A binder for this site has to cover greasy patches on helices while also accommodating charged side chains and the polar backbone of nearby loops. Burying hydrocarbon is usually favorable, but a polar group stripped of its water needs a new partner. The target was a four helix bundle protein from the Microgenomates group, and the binder a 66-residue minibinder. All structures and binding effects here are computed estimates that only experiments could confirm.

Target sequence: MKTYDIHERIYKFTVRVIVLVNKLPKTPSNLVIITQILRSVTSMGANDQEADGTLTKKDFINKFGIVRKENKETNFWLRLIADTNSKEIEKEAIEILAEGKELVAIISSILNKTRKK

Starting binder: MSRISKFQKMRELAAERFVENGGKLTEEDIKEIIEVGLKEGPFTLEQVKNKLANIITYLEVLYEFQ

The predicted pose of the binder on its target:
């Protein structure tokens, strides 16, 4: 059963990414990817909280647009993790990526619908 | 330390009624939800209505993605 609280879904997604990242071996490539994905996913979560705090449509669109951008970047890093690590890491990264892709679709729909009003 | 979301009670009531009504809010539900939002802080009616419109958009989209 899916939650009707997008903020909780984004928060849980953020947590799943961080937990996965903590499992990564500290190879030179992984160290770079770790830095980038932690920045993008924590920014995604923080900007979602900022968007939730807005009181006007214009401010919401601006902040939630950043959420979408950071979500897409996080998904790219998840794909790199999946393609460059063990099969066990790959499996987990792909599962998280599937949620990340669904979130982009949902966030895009929310932004589009908000703009039409 | 966690920042508490504004309109938490309003959001919870809106989601509950939206699901109970099979993906919509009645005019009566909207009135009750607005009154809850007004009680949650020093918000104007306009601010509460704007936030409710935002919440409804979330609910409509999430309901479609089931």
């Amino acid at each position: 059963m899916k939650t009707y609280d997008i903020h909780e879904r984004i928060y849980k997604f953020t947590v799943r990414v961080i937990v996965l990242v903590n499992k990564l071996p500290k190879t030179p490539s992984n160290l770079v990817i770790i830095t980038q994905i932690l920045r993008s996913v924590t920014s995604m979560g923080a900007n979602d909280q900022e968007a939730d705090g807005t009181l006007t449509k214009k401010d919401f669109i601006n902040k939630f647009g950043i959420v979408r951008k950071e979500n897409k970047e996080t998904n790219f890093w998840l794909r790199l993790i999946a393609d460059t690590n063990s099969k066990e890491i790959e499996k987990e990264a792909i599962e998280i990526l599937a949620e990340g892709k669904e979130l982009v679709a949902i966030i895009s729909s929310i932004l589009n619908k908000t703009r039409k009003k | 330390m966690s920042r508490i979301s504004k309109f938490q009670k309003m959001r919870e009531l809106a989601a509950e009624r939206f699901v109970e009504n099979g993906g919509k809010l009645t005019e009566e539900d909207i009135k009750e939800i607005i009154e809850v939002g007004l009680k949650e802080g020093p918000f104007t009616l306009e601010q509460v209505k704007n936030k409710l419109a935002n919440i409804i958009t979330y609910l409509e989209v999430l309901y479609e993605f089931q």

At the start, the binder's third helix lay across target residues I6, F60, I106 and I110, and binder V19, L59, L62 and Y63 gathered around target Y4. Binder R11 and K51 formed salt bridges with target D52.

Consider first Q47R/N54H, which was predicted to worsen binding. In the third helix, R47 still lay against target L55 and H54 against F60, so neither found a new partner. Elsewhere, binder S5 lost its hydrogen bond to D52 and Y58 left target F64. The starting design stayed.

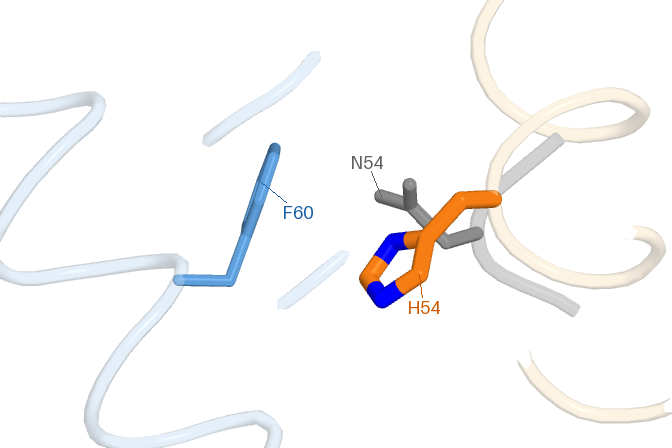
N54H near target F60, with the old side chain in gray, the new one in orange and target residues in blue. The close-ups each come from a single predicted structure, whose polar contacts are dashed; only those that persist from model to model count as bonds in the text.

With N54R/T57I/Y63W in place, predicted binding rose. Where asparagine had only touched target F60, R54 also hydrogen bonded to the backbone of A51, D52 and T54 and to the T54 side chain. Arginine's reach and multiple donors suit a loop lined with carbonyls. I57 gave up threonine's hydrogen bond to target K117 but packed against I110, K113, T114 and K117, while W63 stayed on Y4. The S5 and Y58 contacts lost in the previous variant went here too. All three substitutions were carried forward, sharing the credit.

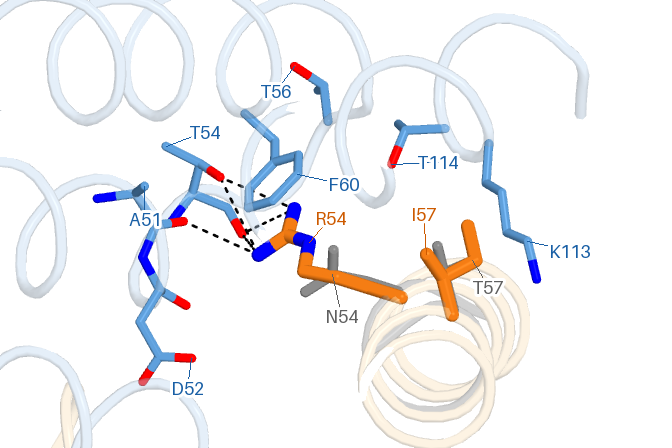
T57I and N54R with target A51, D52, T54, T56, F60, K113 and T114.

With I4A in the first helix, the modelled binder appeared to match the best design so far. Isoleucine had only grazed target Q49 and D52, and alanine made no lasting contact, so there was probably little to lose. It was not kept.

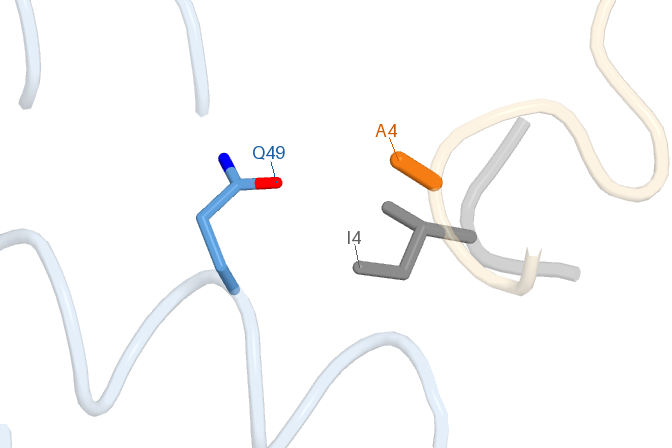
I4A near target Q49.

By the model's reckoning, E12R/Q47H/R54H was a much weaker binder, and it was dropped. Position 12 stayed off the target and position 47 still only brushed L55. H54 kept F60 but lost all of arginine's hydrogen bonds to the loop, and binder I57 left T114. Histidine's shorter reach is the likeliest explanation, though it was not tested alone.

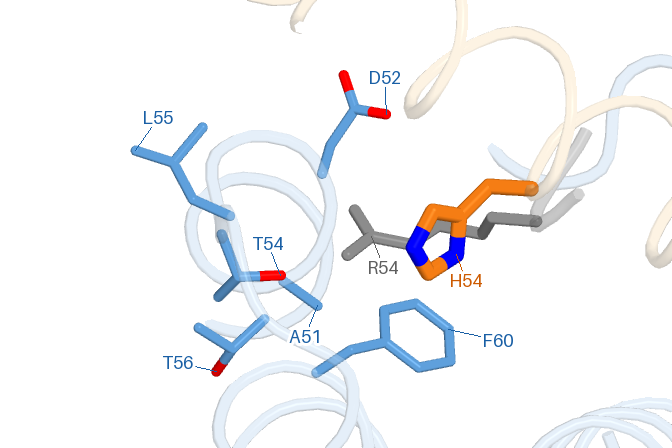
R54H with target A51, D52, T54, L55, T56 and F60.

Next came I57K/E60V/Q66G, predicted to bind far more loosely. No reliable bound arrangement emerged, so only the old contacts offer clues. Lysine put a positive charge where I57 had lain against target K113 and K117, valine removed E60's salt bridge to K113, and glycine removed a side chain from Y4. Any of these could have hurt, and none was kept.

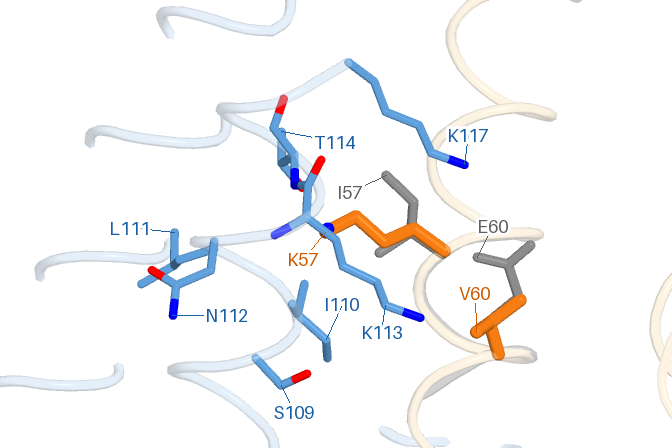
I57K and E60V laid onto the earlier design's pose, with target S109 through T114 and K117.

I4K/E64Q appeared to have no real effect on predicted binding. K4 found no stable partner, and Q64, near the end of the third helix, reduced a salt bridge with target K113 to a glancing touch. That bridge may have been worth little, as is common for charge pairs exposed to water. The best design so far stood.

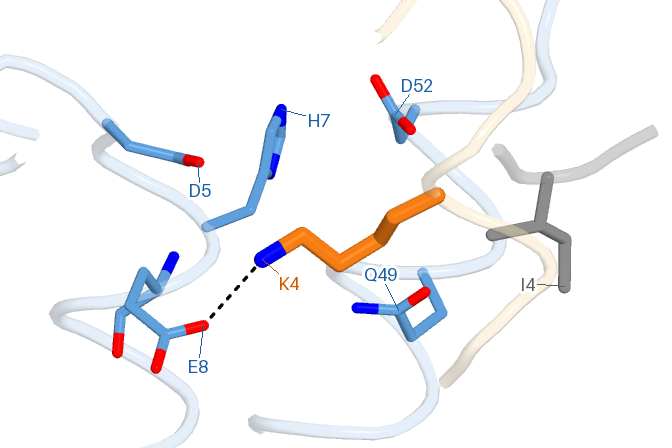
I4K, with the old binder laid onto the new pose, near target D5, H7, E8, Q49 and D52.

Consider I4A/Y58E, which improved binding in the model. Tyrosine had packed against target I6, H7, F60 and I110. Glutamate gave up F60, kept the others and hydrogen bonded to H7, despite sitting near the like charge of D52. Binder S2 and R3 gained contacts with target Y11 and H7, while R54 lost its bond to D52's backbone and I57 left T114. A4 just brushed Q49. Since I4A alone had been neutral, Y58E probably drove the gain, perhaps by giving the histidine a polar partner. Both were kept.

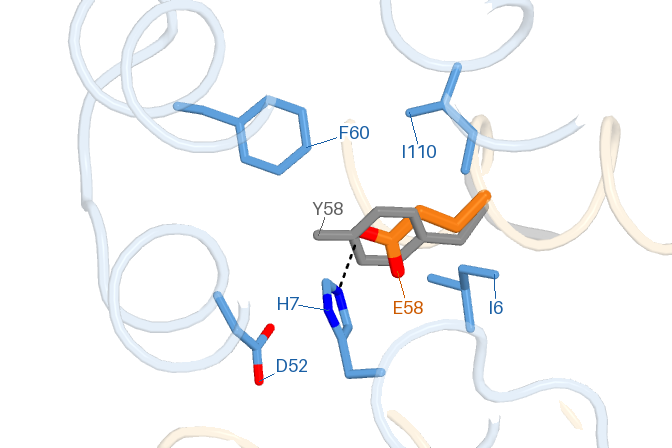
Y58E with target I6, H7, D52, F60 and I110.

With R54F/I57T/E58Y in place, predicted binding fell sharply. F54 touched target F60 but could not replace arginine's hydrogen bonds, which by then reached A51, T54 and T56. T57 regained the bond to K117 but left I110, and Y58 lost contact with H7. A new hydrogen bond from binder Q66 to Y4 evidently did not compensate. The variant was discarded, with no single culprit isolated.

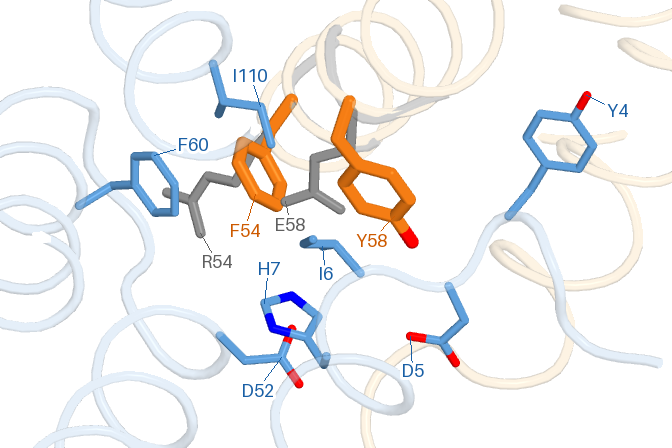
R54F and E58Y with target Y4, D5, I6, H7, D52, F60 and I110.

With V19I/K51Q, the binder appeared in the model to equal the best design so far, which stayed. I19, in the first helix, still packed on target Y4. Q51, in the third, lost lysine's salt bridge and backbone hydrogen bond to D52. New contacts from binder K6 to G53 and from Q66 to Y4 may have offset that loss.

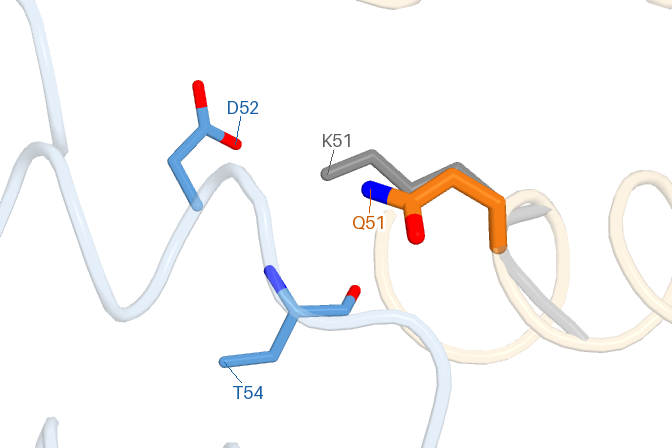
K51Q near target D52 and T54.

By the model's reckoning, R3H/I57Q was a weaker binder, and it was set aside. R3 had formed salt bridges with target D5 and D52 and touched H7 and Q49, whereas histidine only skimmed G53. Q57 hydrogen bonded to T114 but left I110. As with threonine, a polar residue at 57 traded away hydrophobic packing, although the two substitutions cannot be separated.

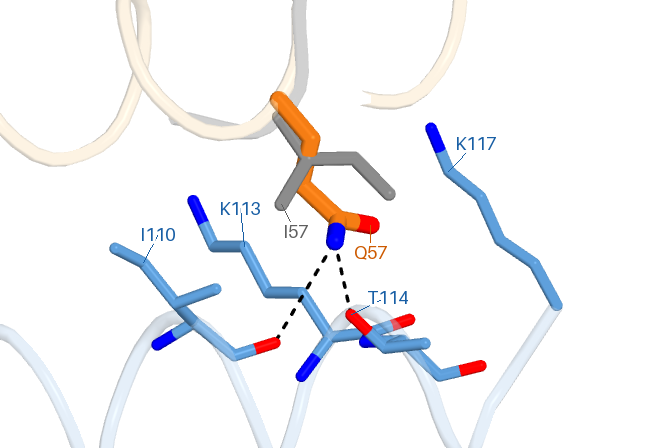
I57Q with target I110, K113, T114 and K117.

V19I was then evaluated alone, and was predicted to bind about as tightly as the best design so far. The extra carbon reached target M1 while Y4 stayed covered, but a touch on the chain's probably mobile end may be worth little. Valine stayed.

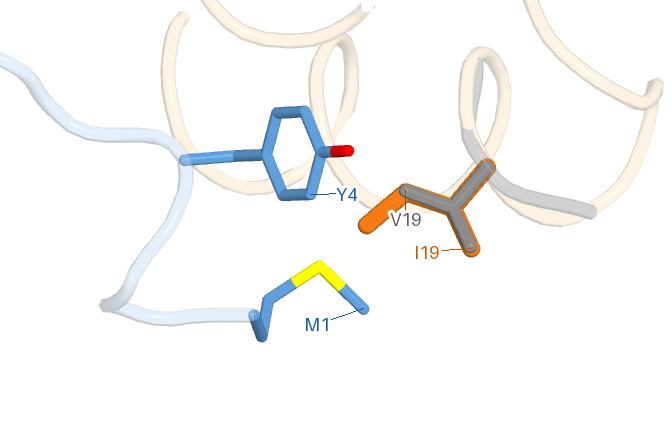
V19I with target M1 and Y4.

R3N appeared to improve predicted binding. At the start of the first helix, asparagine gave up arginine's salt bridges to target D5 and D52, and instead packed on G53 and hydrogen bonded to its backbone. Glycine leaves its backbone accessible to a short amide. Binder S2 left Y11, but A4 settled on D52, and F7 and F43 on L55, suggesting a snugger fit against the target loop. R3N was carried forward.

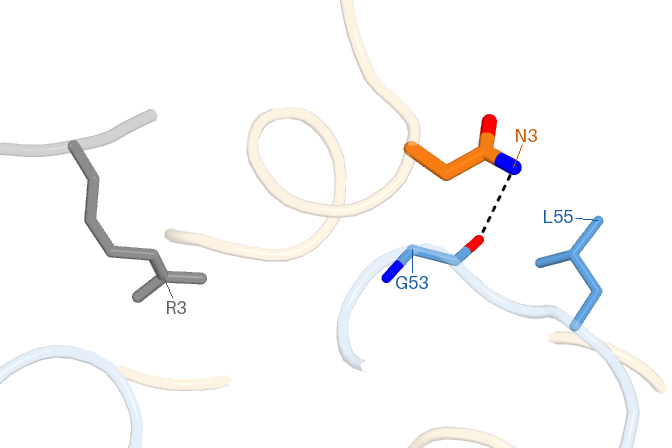
R3N, with the old binder laid onto the new pose, near target G53 and L55.

Consider V19A/V61I/F65Y, which the model expected to weaken binding. A19 no longer reached target Y4. In the third helix, I61 kept I106, S109 and I110 but lost K113, and Y65 added E102 to its contacts with A105 and I106. Binder R54 lost its bond to T56, and E64 its bridge to K113. Uncovering Y4 or crowding the helices could explain the result, and the variant was dropped.

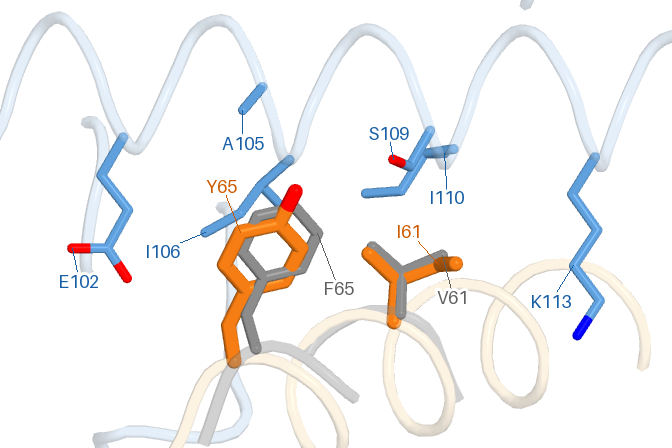
V61I and F65Y with target E102, A105, I106, S109, I110 and K113.

With K51L in place, computed binding fell, so lysine stayed. Leucine lost both the salt bridge and the backbone bond to target D52 and hardly touched T54 and L55, while binder R54 shifted a hydrogen bond from T56 to D52. Glutamine had lost the same bonds without a net penalty, though alongside V19I and in an earlier design, so polarity may matter more here than charge.

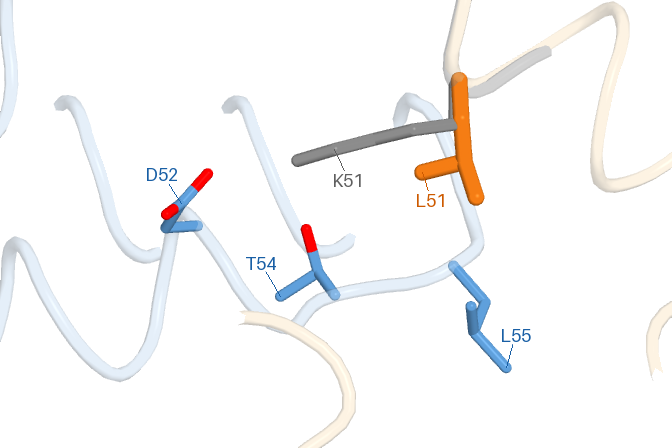
K51L near target D52, T54 and L55.

With R54F alone, the binder was predicted to underperform the best design so far. The ring rested on target T56 and K57, abandoning F60 and all the hydrogen bonds to A51, T54 and T56. This isolated position 54 and suggested that bulk cannot replace donors that reach the loop. Arginine stayed.

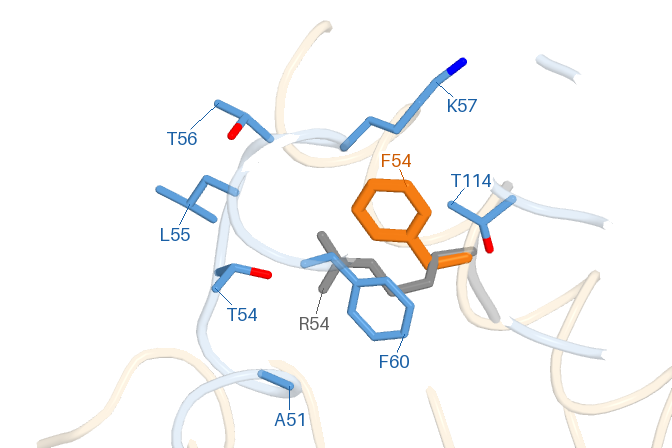
R54F with target A51, T54, L55, T56, K57, F60 and T114.

By the model's reckoning, Q8H/R11G/E58R was a far weaker binder, and it was not kept. R58 still hydrogen bonded to target H7 and formed a salt bridge with D52, which looks attractive. But G11 lost its own bridge to D52, H8 lost a faint touch on D5, binder F7 and F43 left L55, and R54 let go of T56. Glycine may have loosened the first helix, so R58 cannot be blamed alone.

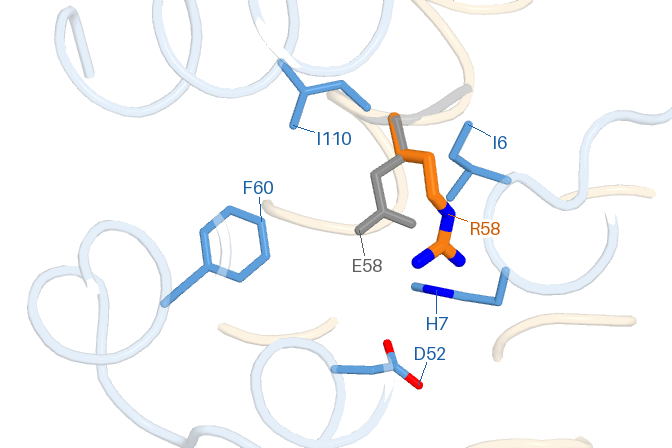
E58R with target I6, H7, D52, F60 and I110.

F43Y, in a binder loop, was predicted to give a looser binder, and phenylalanine stayed. Tyrosine lost the contact with target L55, and binder F7 lost it too. The added hydroxyl probably fitted poorly in this small hydrophobic cluster.

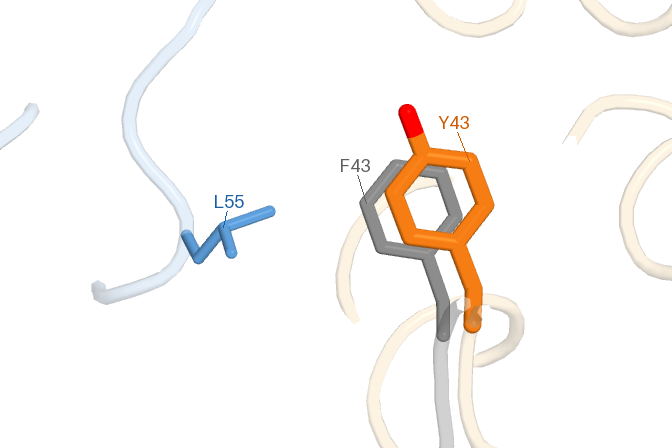
F43Y near target L55.

The best design overall carried R3N/I4A/N54R/T57I/Y58E/Y63W. It was predicted to bind far better than the start, with a confidently modelled interface.

Final binder: MSNASKFQKMRELAAERFVENGGKLTEEDIKEIIEVGLKEGPFTLEQVKNKLARIIIELEVLWEFQ

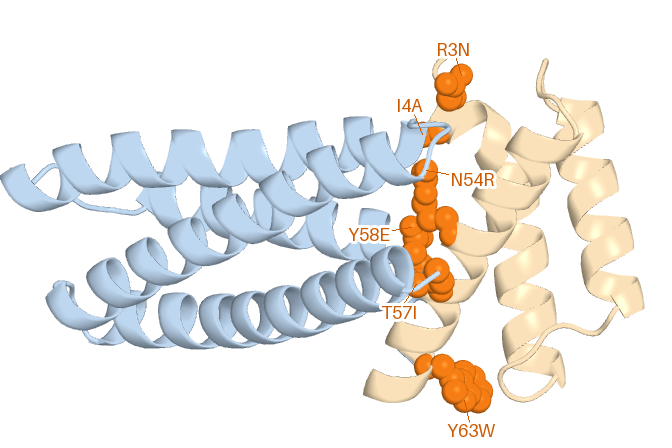
The final complex, with the target in pale blue, the binder in pale orange and the side chains that differ from the start as orange spheres.

The predictions favor a binder that meets the target's A51 to T56 stretch with well-placed polar groups: arginine at 54 and a short amide at 3 for the backbone, with R11 and a polar residue such as K51 beside D52. They also favor glutamate at 58 facing target H7, and phenylalanines at 7 and 43 against L55. Hydrophobic side chains carry the rest, with I57, V61, L62 and F65 along the target helix bearing I106 and I110, and V19, L59, L62 and W63 around Y4. Positions 4 and 64 seemed tolerant.

The predictions disfavor a ring at 54, leucine at 51 and tyrosine at 43. Less certainly, because they came with other substitutions, they also disfavor polar residues at 57, glycine at 11 and alanine at 19. Salt bridges were a poor guide on their own, since the modelled binder improved when position 3 gave them up for a closer fit to the loop.